# Fitting an antibody to a HicB-like antitoxin

How can a binder cover exposed hydrophobic side chains when charged groups that prefer water lie right beside them? This site on a bacterial HicB-like antitoxin domain protein poses that problem: a helix mixes glutamates with aromatic and aliphatic residues, next to strands and a loop.

Target sequence: MRYLVVIEKSQTGYSTYSPDVLGCVSTGATLEEVNQNMQEASEFHINGLIEEGLEIPKPSTYSAYVEVAA

Starting antibody Fv: VH: EVQLVQSGAEVKKPGASVKVSCKASGYTFTDYRMHWVRQAPGQGLEWIGYIYPKSGRTTYRRKFQGRVTMTADTSTSTVYMELSSLRSEDTAVYYCARLDPFEYAFDYWGQGTLVTVSS VL: DVQVTQSPSSLSASVGDRVTITCRSSQSLSFFGNPDSLSWYLHKPGKAPQLLIYEASTRASGVPDRFSGSGSGTDFTLTISSLQPEDFATYYCQQYLWPSSTFGQGTKVEIK

Binder residues are marked HC (heavy chain) or LC (light chain) and numbered sequentially along each chain; unmarked residues belong to the target. All structures and outcomes here are computed, not measured. Each design is made from, and compared with, the best so far, called the incumbent.

## 1. HC Tyr32Arg and HC Pro101Met

HC Tyr32 touches Phe44 and hydrogen-bonds to Glu51, while HC Pro101 touches Phe44 and Gly48 and makes a backbone hydrogen bond to His45. What happens when they become arginine and methionine?

The predicted effect is negative. The complex cannot be modelled reliably, so contacts offer no explanation.

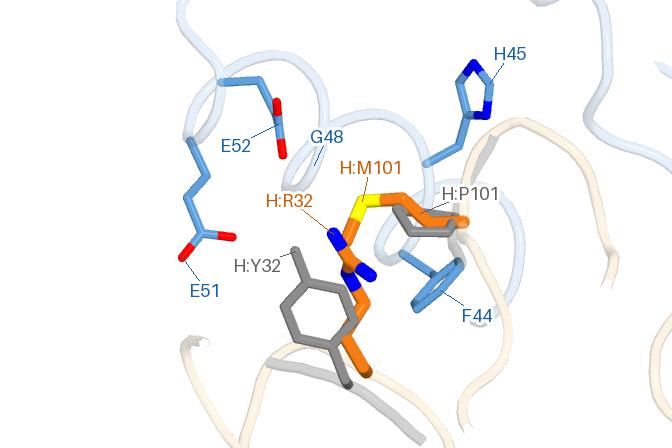
HC Pro101Met and HC Tyr32Arg near Phe44, His45 and Glu51, with old side chains gray, new ones orange and target residues blue. These views use one predicted model apiece and draw its polar contacts as dashes; the text goes by what most predictions agree on, which may be fewer bonds.

## 2. HC Tyr32Arg and LC Asn34Val

LC Asn34 rests against Leu22 and Val25 and hydrogen-bonds to the Gly23 backbone. What if valine here accompanies HC Tyr32Arg?

Again the predicted effect is negative, with no dependable binding geometry. The shared arginine is a suspect, but it is never tested alone.

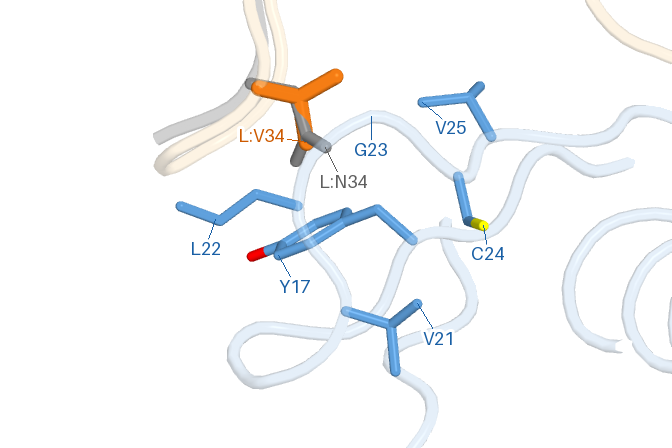
LC Asn34Val beside Leu22, Gly23 and Val25.

## 3. HC Asp31His and HC Arg33Ile

In CDR-H1, HC Asp31 lies near the similarly charged Glu51, and HC Arg33 leans on Phe44. How do histidine and isoleucine compare?

The predicted effect is strongly positive, and this design becomes the incumbent. HC His31 touches and hydrogen-bonds to Glu51, while HC Ile33 keeps the Phe44 contact. HC Tyr50 gains a hydrogen bond to Glu40 and HC Tyr52 reaches Phe44, though HC Tyr32 loses its bond to Glu51. Relief of repulsion and a more hydrophobic partner for Phe44 may both contribute.

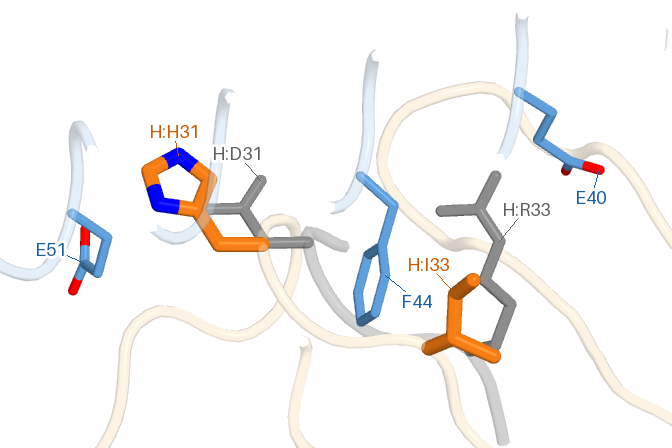
HC Asp31His and HC Arg33Ile with Glu40, Phe44 and Glu51.

## 4. HC Tyr32Gly and HC Asp100Ser

HC Tyr32 now hydrogen-bonds to Glu52, and HC Asp100 in CDR-H3 only grazes Phe44. What comes of shrinking them to glycine and serine?

A positive predicted effect carries both edits forward. Each new residue merely brushes Phe44, but neighbors rearrange: HC His31 shifts its packing from Glu51 to Asn47, HC Tyr52 meets Glu40, and HC Lys54 meets Glu43. HC Pro101 and HC Phe102 lose contacts with His45. Loop repositioning or reduced negative charge could explain the gain.

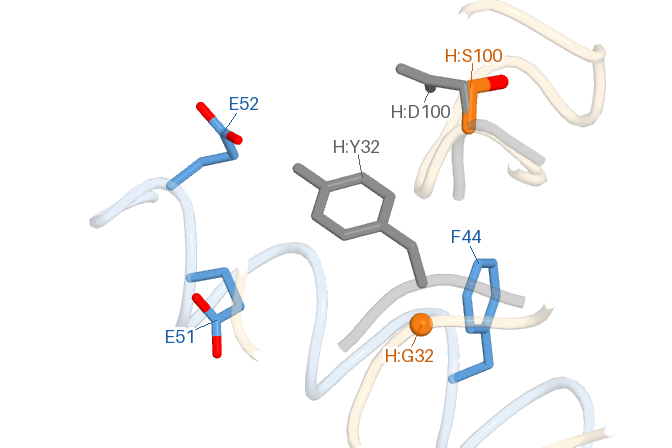
HC Tyr32Gly and HC Asp100Ser with Phe44, Glu51 and Glu52.

## 5. HC Ile33Ala and LC Pro35Gln

HC Ile33 sits against Phe44, while LC Pro35 skims Gly23. What do alanine and glutamine do here?

Their predicted effect is negative. HC Ala33 still reaches Phe44, and LC Gln35 finds no lasting partner. Alanine probably covers less of the ring, although losing proline could also loosen CDR-L1.

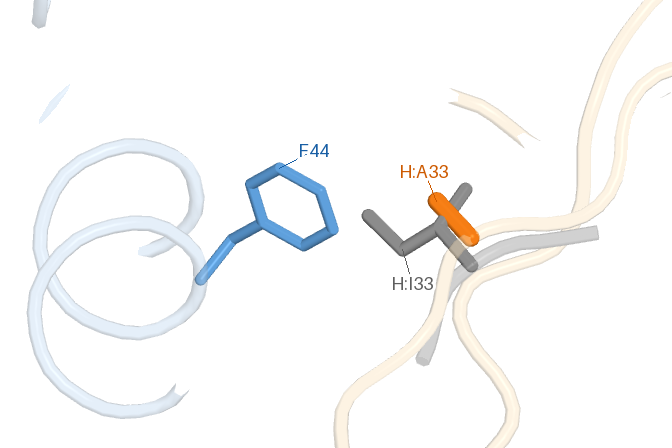
HC Ile33Ala beside Phe44.

## 6. HC Ile33Ser and LC Phe32His

Suppose serine replaces HC Ile33 at Phe44, and histidine replaces LC Phe32, which touches Tyr17 and Pro19. How does this design fare?

The predicted effect is negative. HC Ser33 retains Phe44, while LC His32 keeps Tyr17, loses Pro19 and hydrogen-bonds to Glu8. The added bond may not repay the loss of hydrophobic character at these positions.

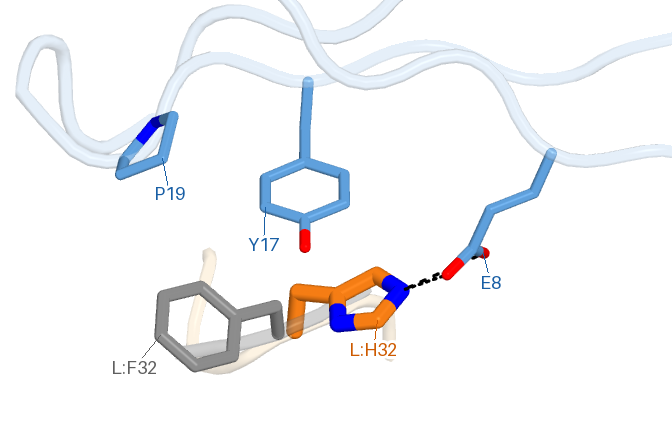
LC Phe32His among Glu8, Tyr17 and Pro19.

## 7. HC Thr28Met and LC Trp98Tyr

HC Thr28 hydrogen-bonds to Glu51. In CDR-L3, LC Trp98 nestles against Ser26, Asn37, Glu40, Ala41 and Phe44, hydrogen-bonding to Glu40 and, through its backbone, to Thr27. What follows with methionine and tyrosine?

The predicted effect is strongly negative, and no trustworthy pose emerges. Tyrosine may be unable to fill the indole's space, but the methionine also removes a hydrogen-bonding hydroxyl.

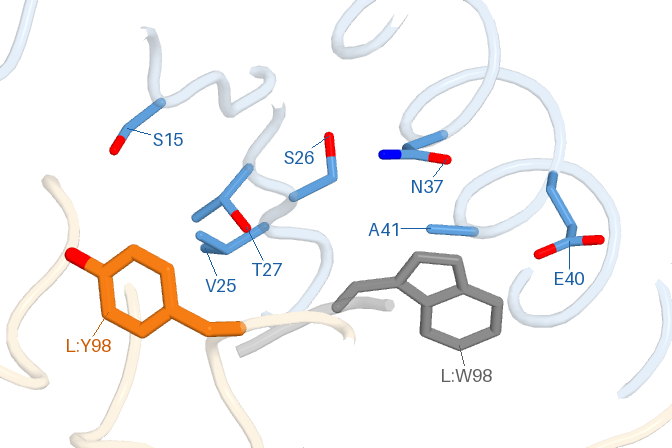
LC Trp98Tyr, overlaid on the incumbent's pose, near Ser26, Thr27, Asn37 and Ala41.

## 8. HC Ser55Lys and LC Pro99Arg

HC Ser55 in CDR-H2 lightly contacts Glu40, and LC Pro99 lies against Asn37. What does positive charge at both positions bring?

It brings a large negative predicted effect. HC Lys55 forms a salt bridge with Glu43, and LC Arg99 forms one with Glu33 while retaining Asn37. However, HC Tyr50 loses Glu40 and HC His31 loses Asn47. The new ion pairs may not compensate for those losses or for removing proline's backbone restraint.

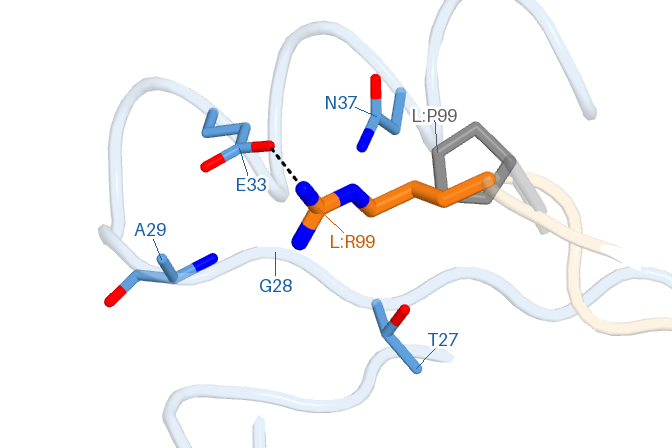
LC Pro99Arg with Thr27, Glu33 and Asn37.

## 9. HC Gly32Asp and HC Tyr50Glu

HC Gly32 scarcely meets Phe44, whereas HC Tyr50 touches and hydrogen-bonds to Glu40. How do acidic replacements perform?

The predicted effect is strongly negative. HC Asp32 remains marginal, HC Glu50 has no stable target contact, and HC Tyr52 and HC Lys54 lose packing against Glu40 and Glu43, respectively. Repulsion from the acidic helix is a likely contributor.

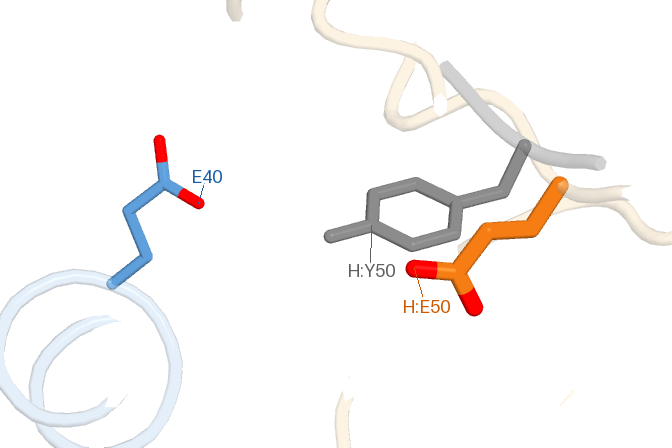
HC Tyr50Glu beside Glu40.

## 10. LC Trp98Leu

LC Trp98 spans the strand at Ser26 and the helix from Asn37 to Phe44. What happens with leucine as the only edit?

Here the predicted effect is strongly negative. Leucine keeps Ser26, Ala41 and the backbone pairing with Thr27, but loses Asn37, Glu40 and Phe44. This isolates the tryptophan's importance and suggests that hydrophobicity cannot substitute for the indole's reach and hydrogen-bond donor.

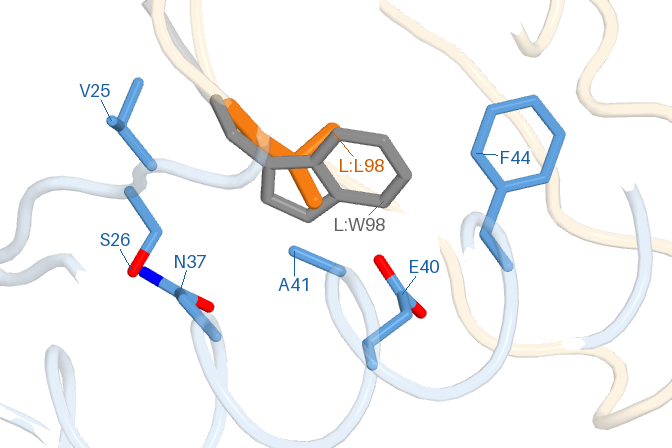
LC Trp98Leu among Ser26, Asn37, Glu40, Ala41 and Phe44.

## 11. LC Phe32Val and LC Trp98Ile

What if beta-branched side chains replace both LC Phe32, against Tyr17 and Pro19, and LC Trp98, between strand and helix?

A large negative predicted effect follows. LC Val32 keeps only Tyr17. LC Ile98 holds Ser26, Thr27 and Ala41 but gives up the same helix contacts as leucine, and HC Thr28 and HC His31 lose their bonds to Glu51. The missing indole probably explains much of this.

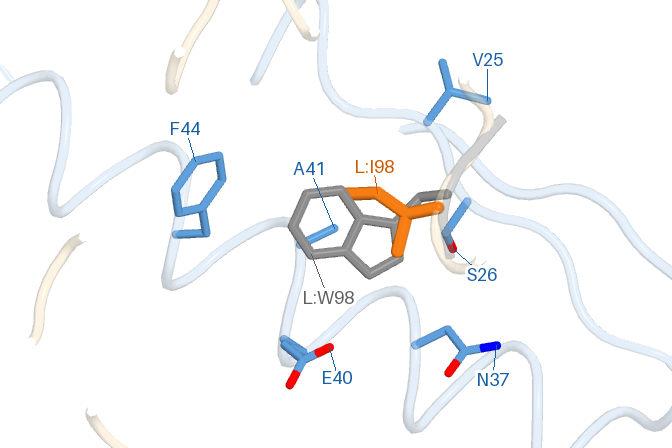
LC Trp98Ile with Ser26, Glu40, Ala41 and Phe44.

## 12. HC Tyr52Lys and LC Trp98Gln

HC Tyr52 and LC Trp98 both contact Glu40 and Phe44. What results from exchanging their rings for lysine and glutamine?

The predicted effect is strongly negative. HC Lys52 makes a salt bridge with Glu40 but leaves Phe44, LC Gln98 keeps only backbone bonding to Thr27, and HC Tyr50 loses Glu40. Charge pairing appears a poor substitute for this much aromatic packing.

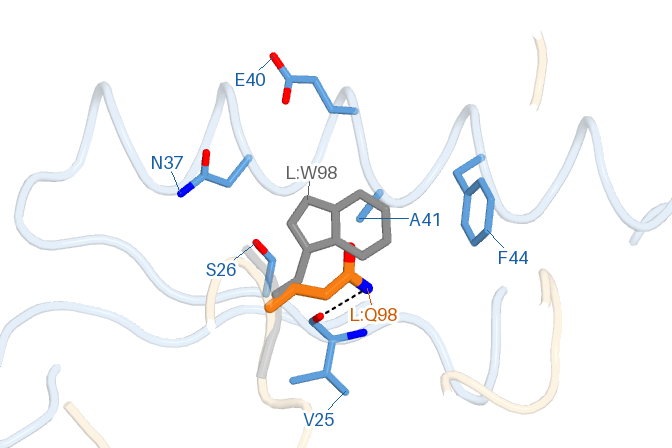
LC Trp98Gln near Ser26, Asn37, Glu40 and Phe44.

## 13. HC Pro101Gln and LC Trp98Tyr

In the incumbent, HC Pro101 rests on Gly48. How does glutamine there combine with tyrosine in the strand-to-helix position of LC Trp98?

Together they have a strongly negative predicted effect. The binder's placement is too uncertain to interpret. The result fits a need for tryptophan, though the proline's share is unresolved.

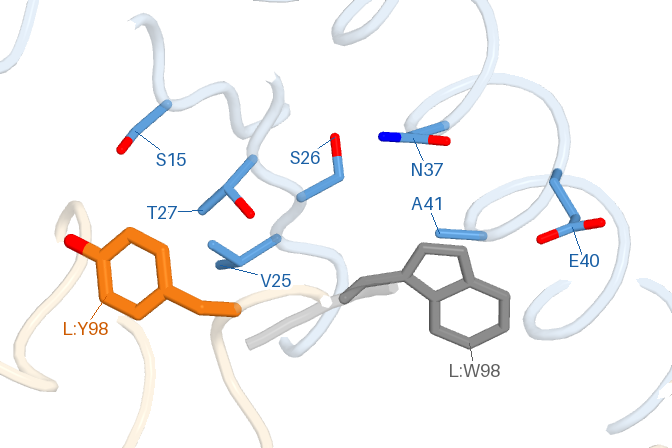
LC Trp98Tyr, superimposed on the incumbent's pose, with Val25, Thr27, Asn37 and Glu40.

## 14. HC Ser100Ile and LC Pro99Thr

HC Ser100 just reaches Phe44, and LC Pro99 touches Asn37. What changes with isoleucine and threonine?

The predicted effect is large and negative. Both positions keep their contacts, but neighboring LC Trp98 loses its backbone bonding to Thr27. Proline may hold CDR-L3 in shape for that pairing, although the isoleucine could also matter.

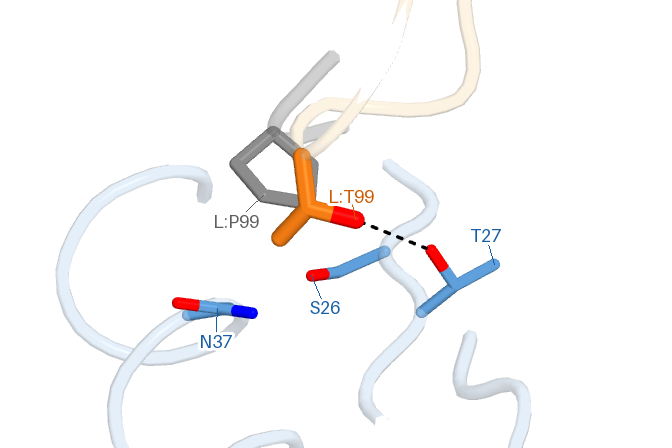
LC Pro99Thr beside Ser26, Thr27 and Asn37.

## 15. LC Asn34Ala and LC Asp36Asn

LC Asn34 hydrogen-bonds to the Gly23 backbone and touches Val25, while LC Asp36 has no consistent target partner. What do alanine and asparagine change?

The predicted effect is about neutral, and the incumbent stays. LC Ala34 touches Gly23 without the bond, and LC Asn36 remains unengaged. Elsewhere, HC Tyr52 gains a bond to the Phe44 backbone. The lost interactions seem either minor or offset.

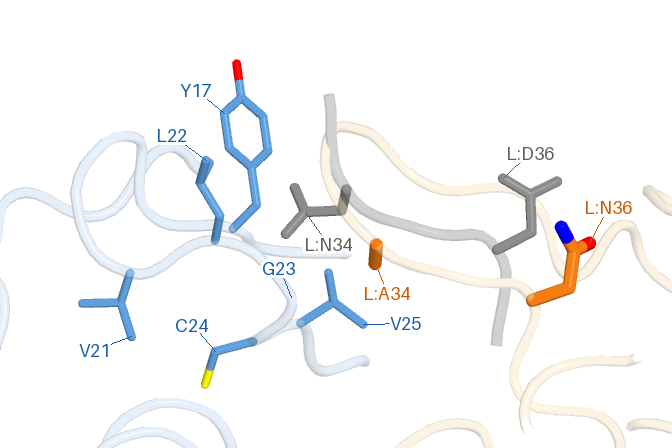
LC Asn34Ala and LC Asp36Asn with Leu22, Gly23 and Val25.

## 16. HC Arg57Lys and LC Pro99Val

HC Arg57 forms a salt bridge with Glu40 and hydrogen-bonds to Asn37, which LC Pro99 also touches. How do lysine and valine fare?

Their predicted effect is strongly negative. HC Lys57 preserves the salt bridge but loses the hydrogen bond, LC Val99 still meets Asn37, and HC Lys54 loses Glu43. Arginine's broader bonding capacity, proline's rigidity or both may be needed.

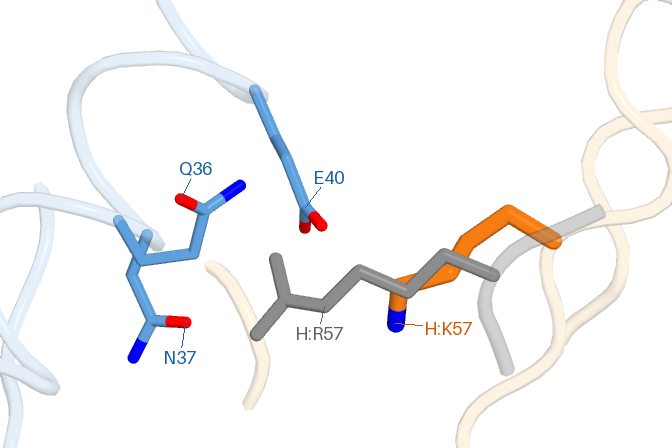
HC Arg57Lys beside Gln36, Asn37 and Glu40.

## 17. LC Phe31Leu

LC Phe31 in CDR-L1 lies against Ser15 and Val25. What does leucine alone do?

The predicted effect is positive, making this the new incumbent. Leucine only brushes Ser15, Val25 and Thr27, so local contacts do not explain the gain. HC His31 adds Ile50, and HC Tyr52 adds Glu43 and a bond to the Phe44 backbone, while HC Phe102 and HC Tyr104 shed some contacts. The smaller side chain may let the antibody settle differently.

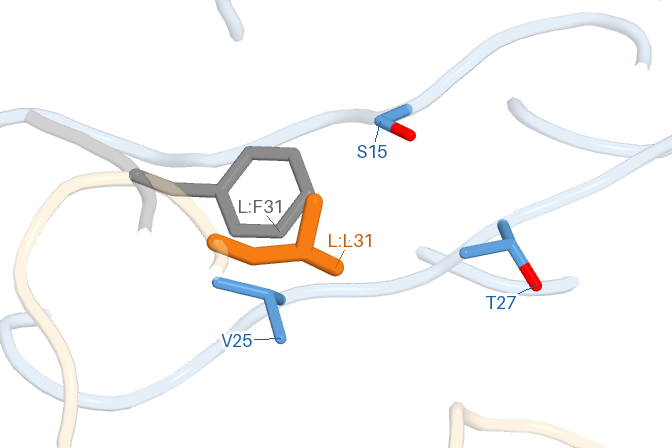
LC Phe31Leu with Ser15, Val25 and Thr27.

## What this target wants

Design 17 is the best overall, with a strongly positive predicted effect relative to the start and a confidently modelled interface. It carries HC Asp31His, HC Tyr32Gly, HC Arg33Ile, HC Asp100Ser and LC Phe31Leu.

Final sequence: VH: EVQLVQSGAEVKKPGASVKVSCKASGYTFTHGIMHWVRQAPGQGLEWIGYIYPKSGRTTYRRKFQGRVTMTADTSTSTVYMELSSLRSEDTAVYYCARLSPFEYAFDYWGQGTLVTVSS VL: DVQVTQSPSSLSASVGDRVTITCRSSQSLSLFGNPDSLSWYLHKPGKAPQLLIYEASTRASGVPDRFSGSGSGTDFTLTISSLQPEDFATYYCQQYLWPSSTFGQGTKVEIK

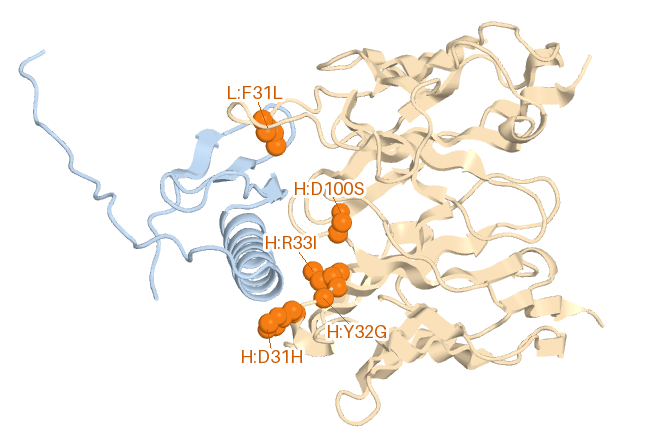
The final complex, with the target pale blue, the binder pale orange and side chains that differ from the start as orange spheres.

The predictions favor tryptophan at LC 98, bridging strand and helix while its backbone pairs with Thr27. They also favor proline beside it at LC 99, though that evidence comes from paired edits. Around Phe44 they favor substantial hydrophobic side chains, supplied by HC Ile33, HC Tyr52, HC Leu99 and HC Tyr104. HC Pro101 and HC Phe102 cover the helix near Gly48, and LC Phe32 covers the strand near Tyr17.

For the glutamates, the favored design offers hydrogen-bond donors and positive charges: HC Thr28 and HC His31 at Glu51, HC Tyr50 and HC Arg57 at Glu40, and HC Lys54 at Glu43. Small neutral residues suit HC 32 and HC 100 together, and leucine is preferred to phenylalanine at LC 31.

The predictions disfavor acidic residues facing the helix, smaller replacements for LC Trp98 or HC Ile33, and salt bridges gained at the expense of aromatic packing or loop shape.